Minibinder variants against a Corynebacterium methyltransferase domain protein

The target was a Corynebacterium protein containing a methylated-DNA-[protein]-cysteine S-methyltransferase DNA binding domain. The site lay across several helices and neighbouring loops, and mixed aliphatic, aromatic and charged side chains.

Target sequence: MRNSCATRTNNTVGGSAEGLELDDLTSRVLDCVDLIPPGRVATYGDIAALVGTGPRQVGRIMALHGHLVAWWRVVRADGGSQVSERARLHWDEEGITSTRGTRVKVRMTHHRLTTGELHAIAVQLPPR

Starting minibinder, 63 residues: MSLEAHFLALFARAAREGATLEQFQAIFHYHARKARAKGHSEAEVQRVLALMREKMKEHFGLQ

All structures and outcomes described here were predicted by a model, and none was measured in an experiment.

At the start, helix 1 of the binder faced target H67, W71, W72 and H90, while helix 2 lay against target L22, L30, D31, H67, L68 and V69. Each design made one substitution in the incumbent, meaning the best design so far, and was compared with it. A substitution was carried forward only when its design became the incumbent.

The first design made E17→H in helix 1, where the glutamate rested against target W71 and hydrogen-bonded to target H90. Predicted affinity was lower. The histidine lay against target H90 and hydrogen-bonded to it and to E93, but no longer touched W71. The binder also shifted, and its R13 and Q23 lost their contacts with target H67. These losses probably outweighed the new bond.

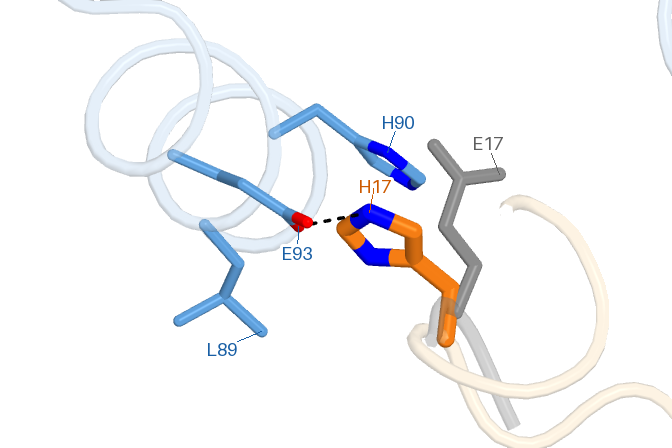
E17→H near target L89, H90 and E93, with the old binder laid onto the new pose, the old side chain gray, the new one orange and target residues blue. Each close-up shows one of several predicted models, with close polar atoms joined by dashes; only those that persist from model to model count as bonds in the text.

A19→W changed a binder loop alanine that had no steady contact with the target. This design came out behind in the prediction. The tryptophan reached target H67, but the pose moved and binder Q23 lost its own contact with that histidine, suggesting that the bulky ring displaced an existing interaction.

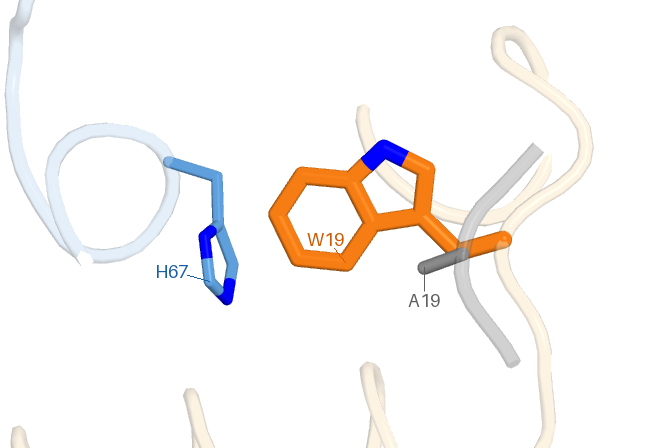
A19→W beside target H67.

E17→F replaced the helix 1 glutamate that touched target W71 and H90 with an aromatic residue. The modelled interaction got weaker. The variant could not be placed on the target with confidence, so there were no reliable contacts to interpret, although phenylalanine cannot make the glutamate's side-chain hydrogen bond.

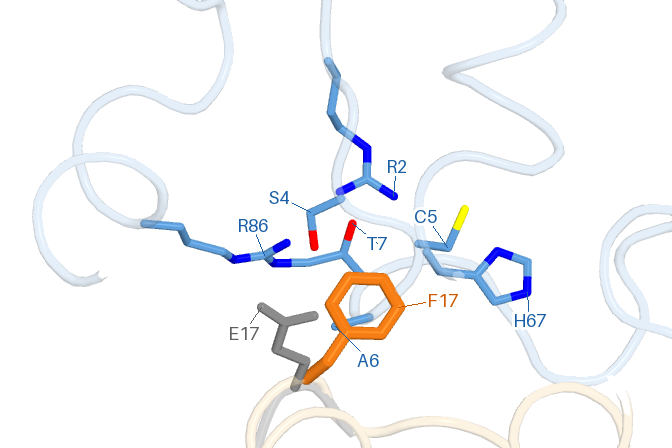
E17→F laid onto the earlier design's pose, with target residues including R2, C5, H67 and R86.

In helix 2, A26→Q lengthened an alanine that only grazed target L20, H67 and L68. Predicted affinity was much higher, and this design became the incumbent. The glutamine lay against target L20 and hydrogen-bonded to target H67, while a shift in pose brought binder H29 onto target A17. The longer side chain apparently spanned a gap and offered the histidine a polar partner.

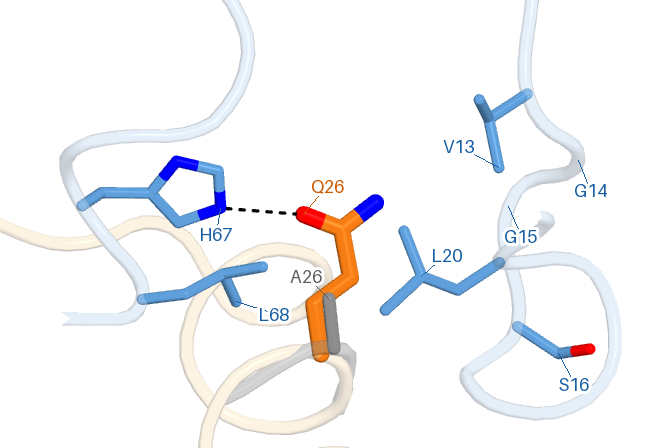
A26→Q with target L20, H67, L68 and the stretch from V13 to S16.

I27→D put an acid in place of the helix 2 isoleucine that sat against target H67 and L68. The design fell far behind in the prediction. No reliable binding pose emerged, but a likely cause was the loss of hydrophobic contact, together with the cost of burying a charge beside a leucine.

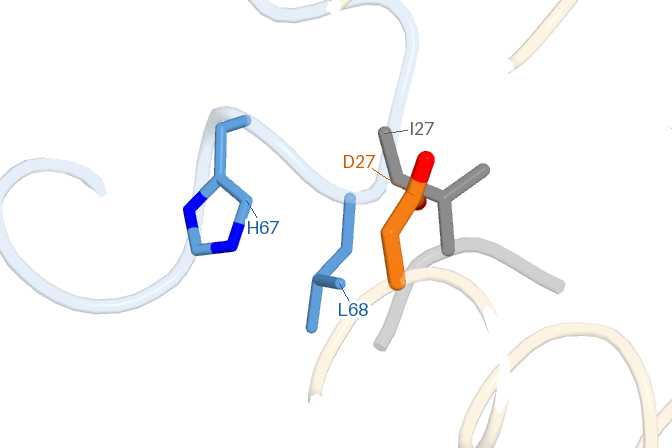
I27→D with target H67 and L68.

R16→P replaced a helix 1 arginine that formed a salt bridge with target E93 in the incumbent. The modelled interaction weakened. Proline made no lasting target contact, and neighbouring binder E17 lost its hydrogen bond and packing with target W71 while gaining a salt bridge to target R86. Proline lacks the backbone NH used in helical hydrogen bonding, so it may have distorted this end of the helix and redirected E17.

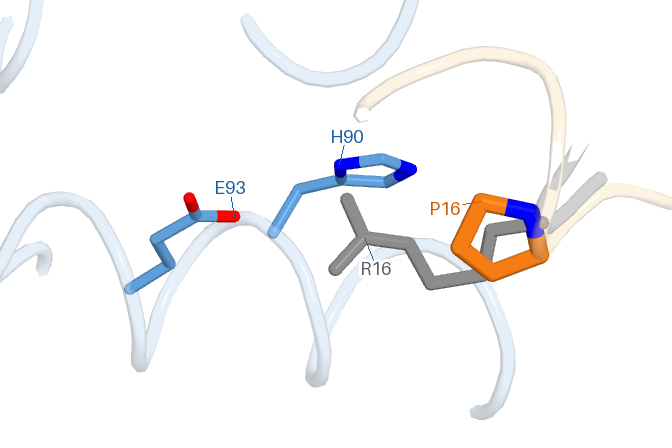
R16→P near target H90 and E93.

Y30→L altered the helix 2 tyrosine that nestled among target L22, L30, L68 and V69 and hydrogen-bonded to target D31. Predicted affinity dropped sharply. The pose shifted, and the leucine touched only target L68. Hydrophobic character alone seemed insufficient here, since leucine has neither the reach of the ring nor its hydroxyl.

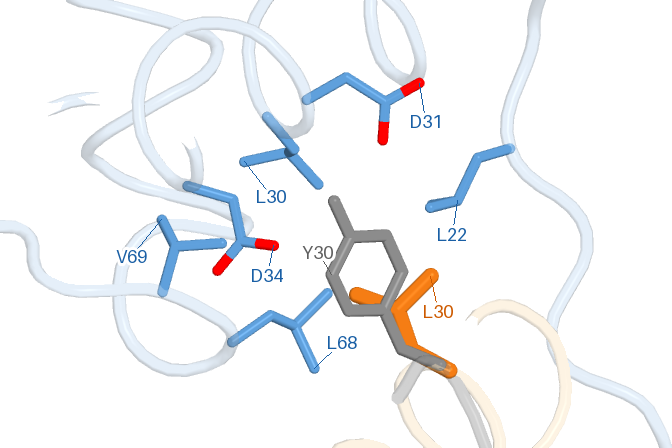
Y30→L among target L22, L30, D31, D34, L68 and V69.

E17→F was then made in the incumbent carrying Q26, where the glutamate touched and hydrogen-bonded to both target W71 and H90. It came out far behind in the prediction. The binder took a different pose, with the phenylalanine against target H67, L68, V69, A70 and W72 and a backbone hydrogen bond to W71. The ring may have favored a patch that helix 2 had occupied, gaining contacts for one residue at the expense of the wider interface.

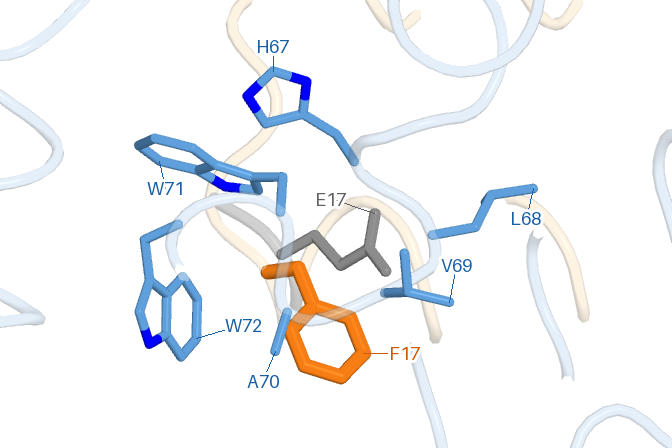
E17→F with target H67 through W72, the old binder laid onto the new pose.

Q26→R exchanged the helix 2 glutamine that contacted target L20 and hydrogen-bonded to target H67. The modelled interaction became much weaker. In a shifted pose, arginine still touched L20 but made no bond to H67. Alanine had also lacked that bond, which suggested that the position depended on glutamine's particular length and neutral amide.

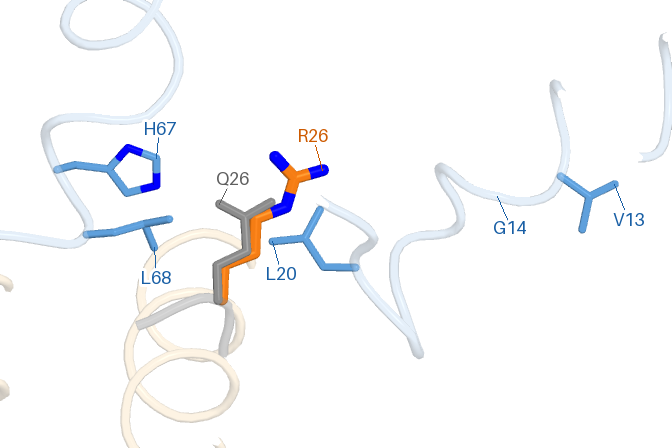
Q26→R with target V13, G14, L20, H67 and L68.

Y30→R placed a positive charge where the binder's tyrosine met target L22, L30, L68, V69 and D31. Predicted affinity was far lower. Arginine formed salt bridges with target D31 and D34 and still touched target L30 and L68, but it lost L22 and V69. The pose also moved, and binder H29 left target A17. The new charge pairs apparently could not make up for removing an aromatic ring from this hydrophobic patch.

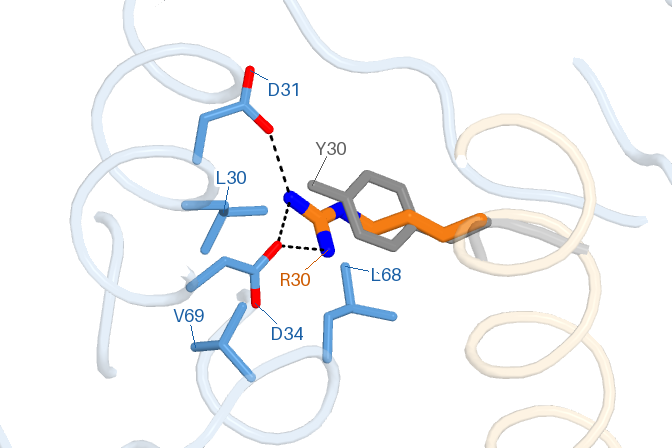
Y30→R with target L30, D31, D34, L68 and V69, the old binder laid onto the new pose.

H29→A shortened a helix 2 histidine that leaned on target A17. The design came out ahead in the prediction and became the incumbent. Alanine touched the same target residue, so the contacts did not explain the gain. Its strong preference for helices, or an easier fit at close range, may have helped.

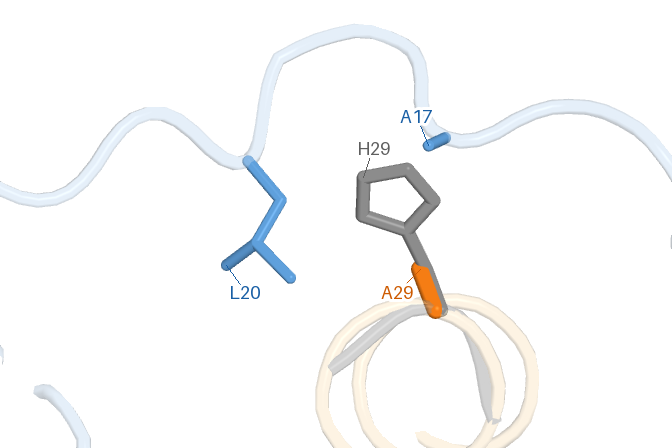
H29→A near target A17 and L20, the old binder laid onto the new pose.

A29→G then removed the methyl group with which that alanine met target A17. Predicted affinity went down. Glycine hardly reached A17, and its flexibility probably made helix 2 less stable. Of the three residues compared here, alanine seemed to offer the best balance of small size, contact and helix support.

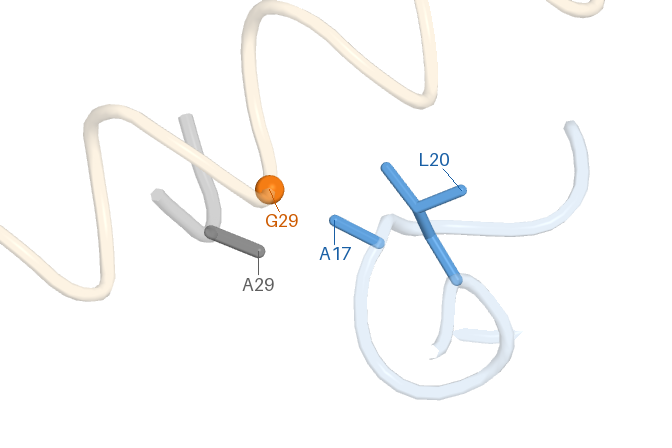
A29→G near target A17 and L20.

A19→L returned to the binder loop alanine, which still had no steady partner on the target. The modelled interaction got stronger, and L19 joined Q26 and A29 in the new incumbent. Leucine only brushed target H67, too little to account clearly for the result. It may have added some hydrophobic cover without displacing binder Q23 as tryptophan seemed to, though tryptophan was tested in an earlier background.

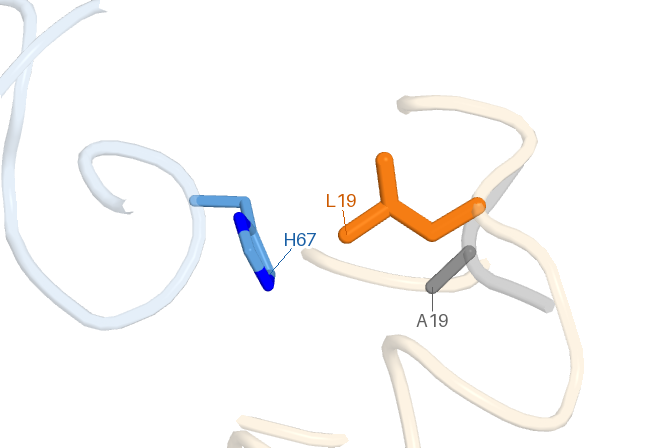
A19→L beside target H67.

R16→M swapped the helix 1 arginine paired with target E93 for an uncharged side chain. Predicted affinity was essentially unchanged, and the incumbent kept R16. Methionine gave up the salt bridge and settled against target H90. Either the bridge contributed little or the new contact compensated for it, and both readings suggest that proline's earlier penalty involved more than the lost charge.

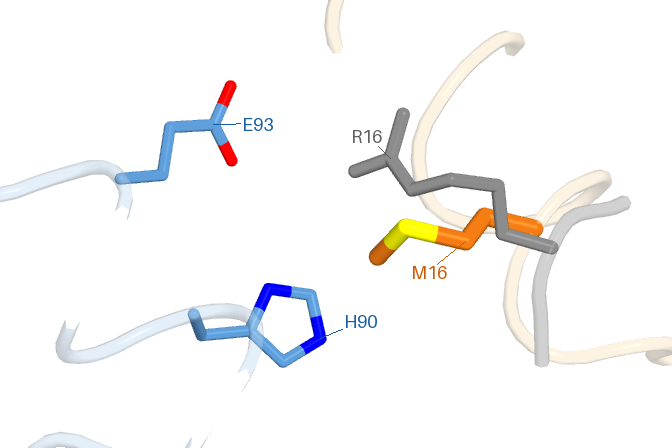
R16→M near target H90 and E93.

K34→Y replaced the helix 2 lysine that lay against target D31 and formed a salt bridge with it. The modelled interaction was much weaker. The binder shifted, and the tyrosine touched target P126 instead. Losing the positive charge beside an acidic part of the target was the likely cost, though the ring's bulk may also have mattered.

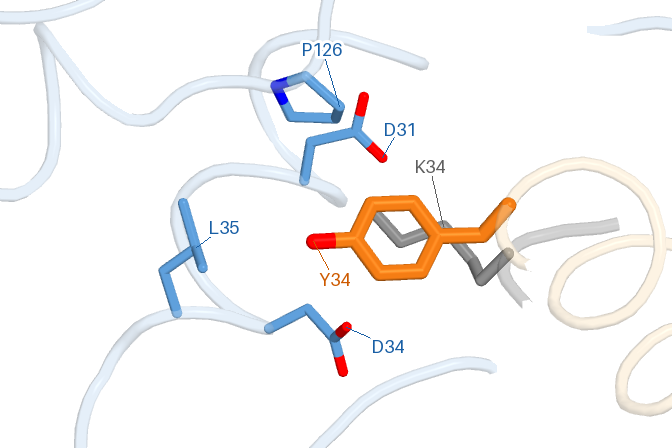
K34→Y with target D31, D34, L35 and P126.

S41→P changed a binder loop serine that made no consistent contact with the target. The design came out about level in the prediction and was not carried forward. Proline made no steady contact either, and was presumably tolerated because it sat in a loop away from the interface.

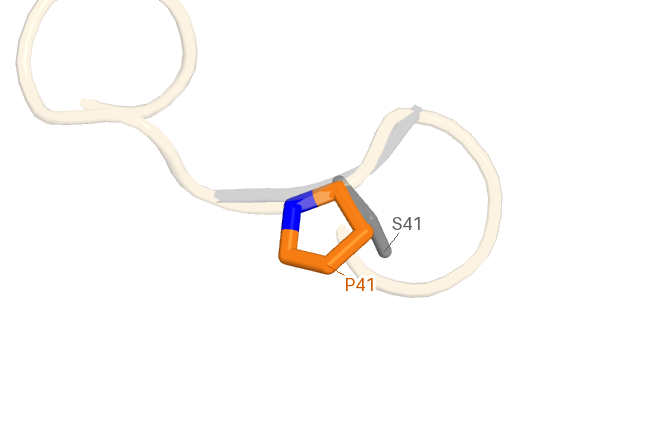
S41→P, with the old binder laid onto the new pose and no target residue close enough to draw.

The best design overall carried A26→Q, H29→A and A19→L. Its predicted affinity was much higher than that of the starting design, and its interface was modelled with confidence.

Best design sequence: MSLEAHFLALFARAAREGLTLEQFQQIFAYHARKARAKGHSEAEVQRVLALMREKMKEHFGLQ

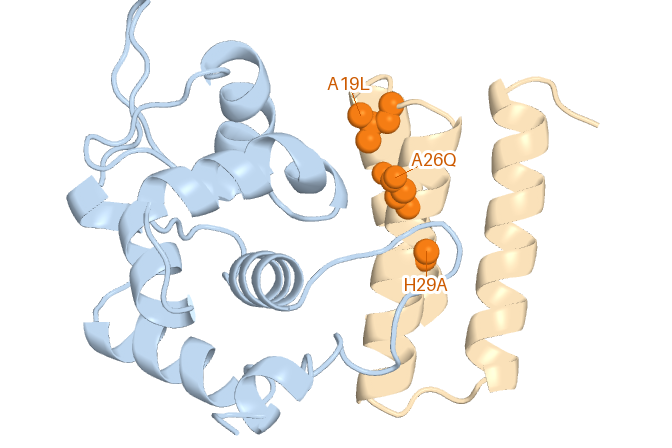
The whole final complex, with the target pale blue, the binder pale orange and the substituted side chains L19, Q26 and A29 as orange spheres.

The predictions favored a binder whose helix 2 covered the target's hydrophobic patch and paired with the polar groups around it. Binder position 30 did best with tyrosine, its ring among target L22, L30, L68 and V69 and its hydroxyl available to target D31. Position 27 favored hydrophobic isoleucine against target H67 and L68, position 26 a glutamine reaching target L20 and H67, and position 34 a lysine opposite target D31. On helix 1, glutamate at position 17 was preferred as the partner for target W71 and H90. Binder R13 and H31 hydrogen-bonded to the target backbone at H67 and L68 respectively, but neither was varied, so their importance was untested.

Around this core, the predictions favored alanine at binder position 29 and leucine at 19, and accepted either arginine or methionine at 16. They disfavored an acid at 27, leucine or arginine at 30, arginine at 26, and the aromatic replacements tried at 17, 19 and 34. Proline at 16 and glycine at 29, both poor helix formers, also lowered predicted affinity. New contacts generally did not help in the models when they came at the cost of those already made by the core.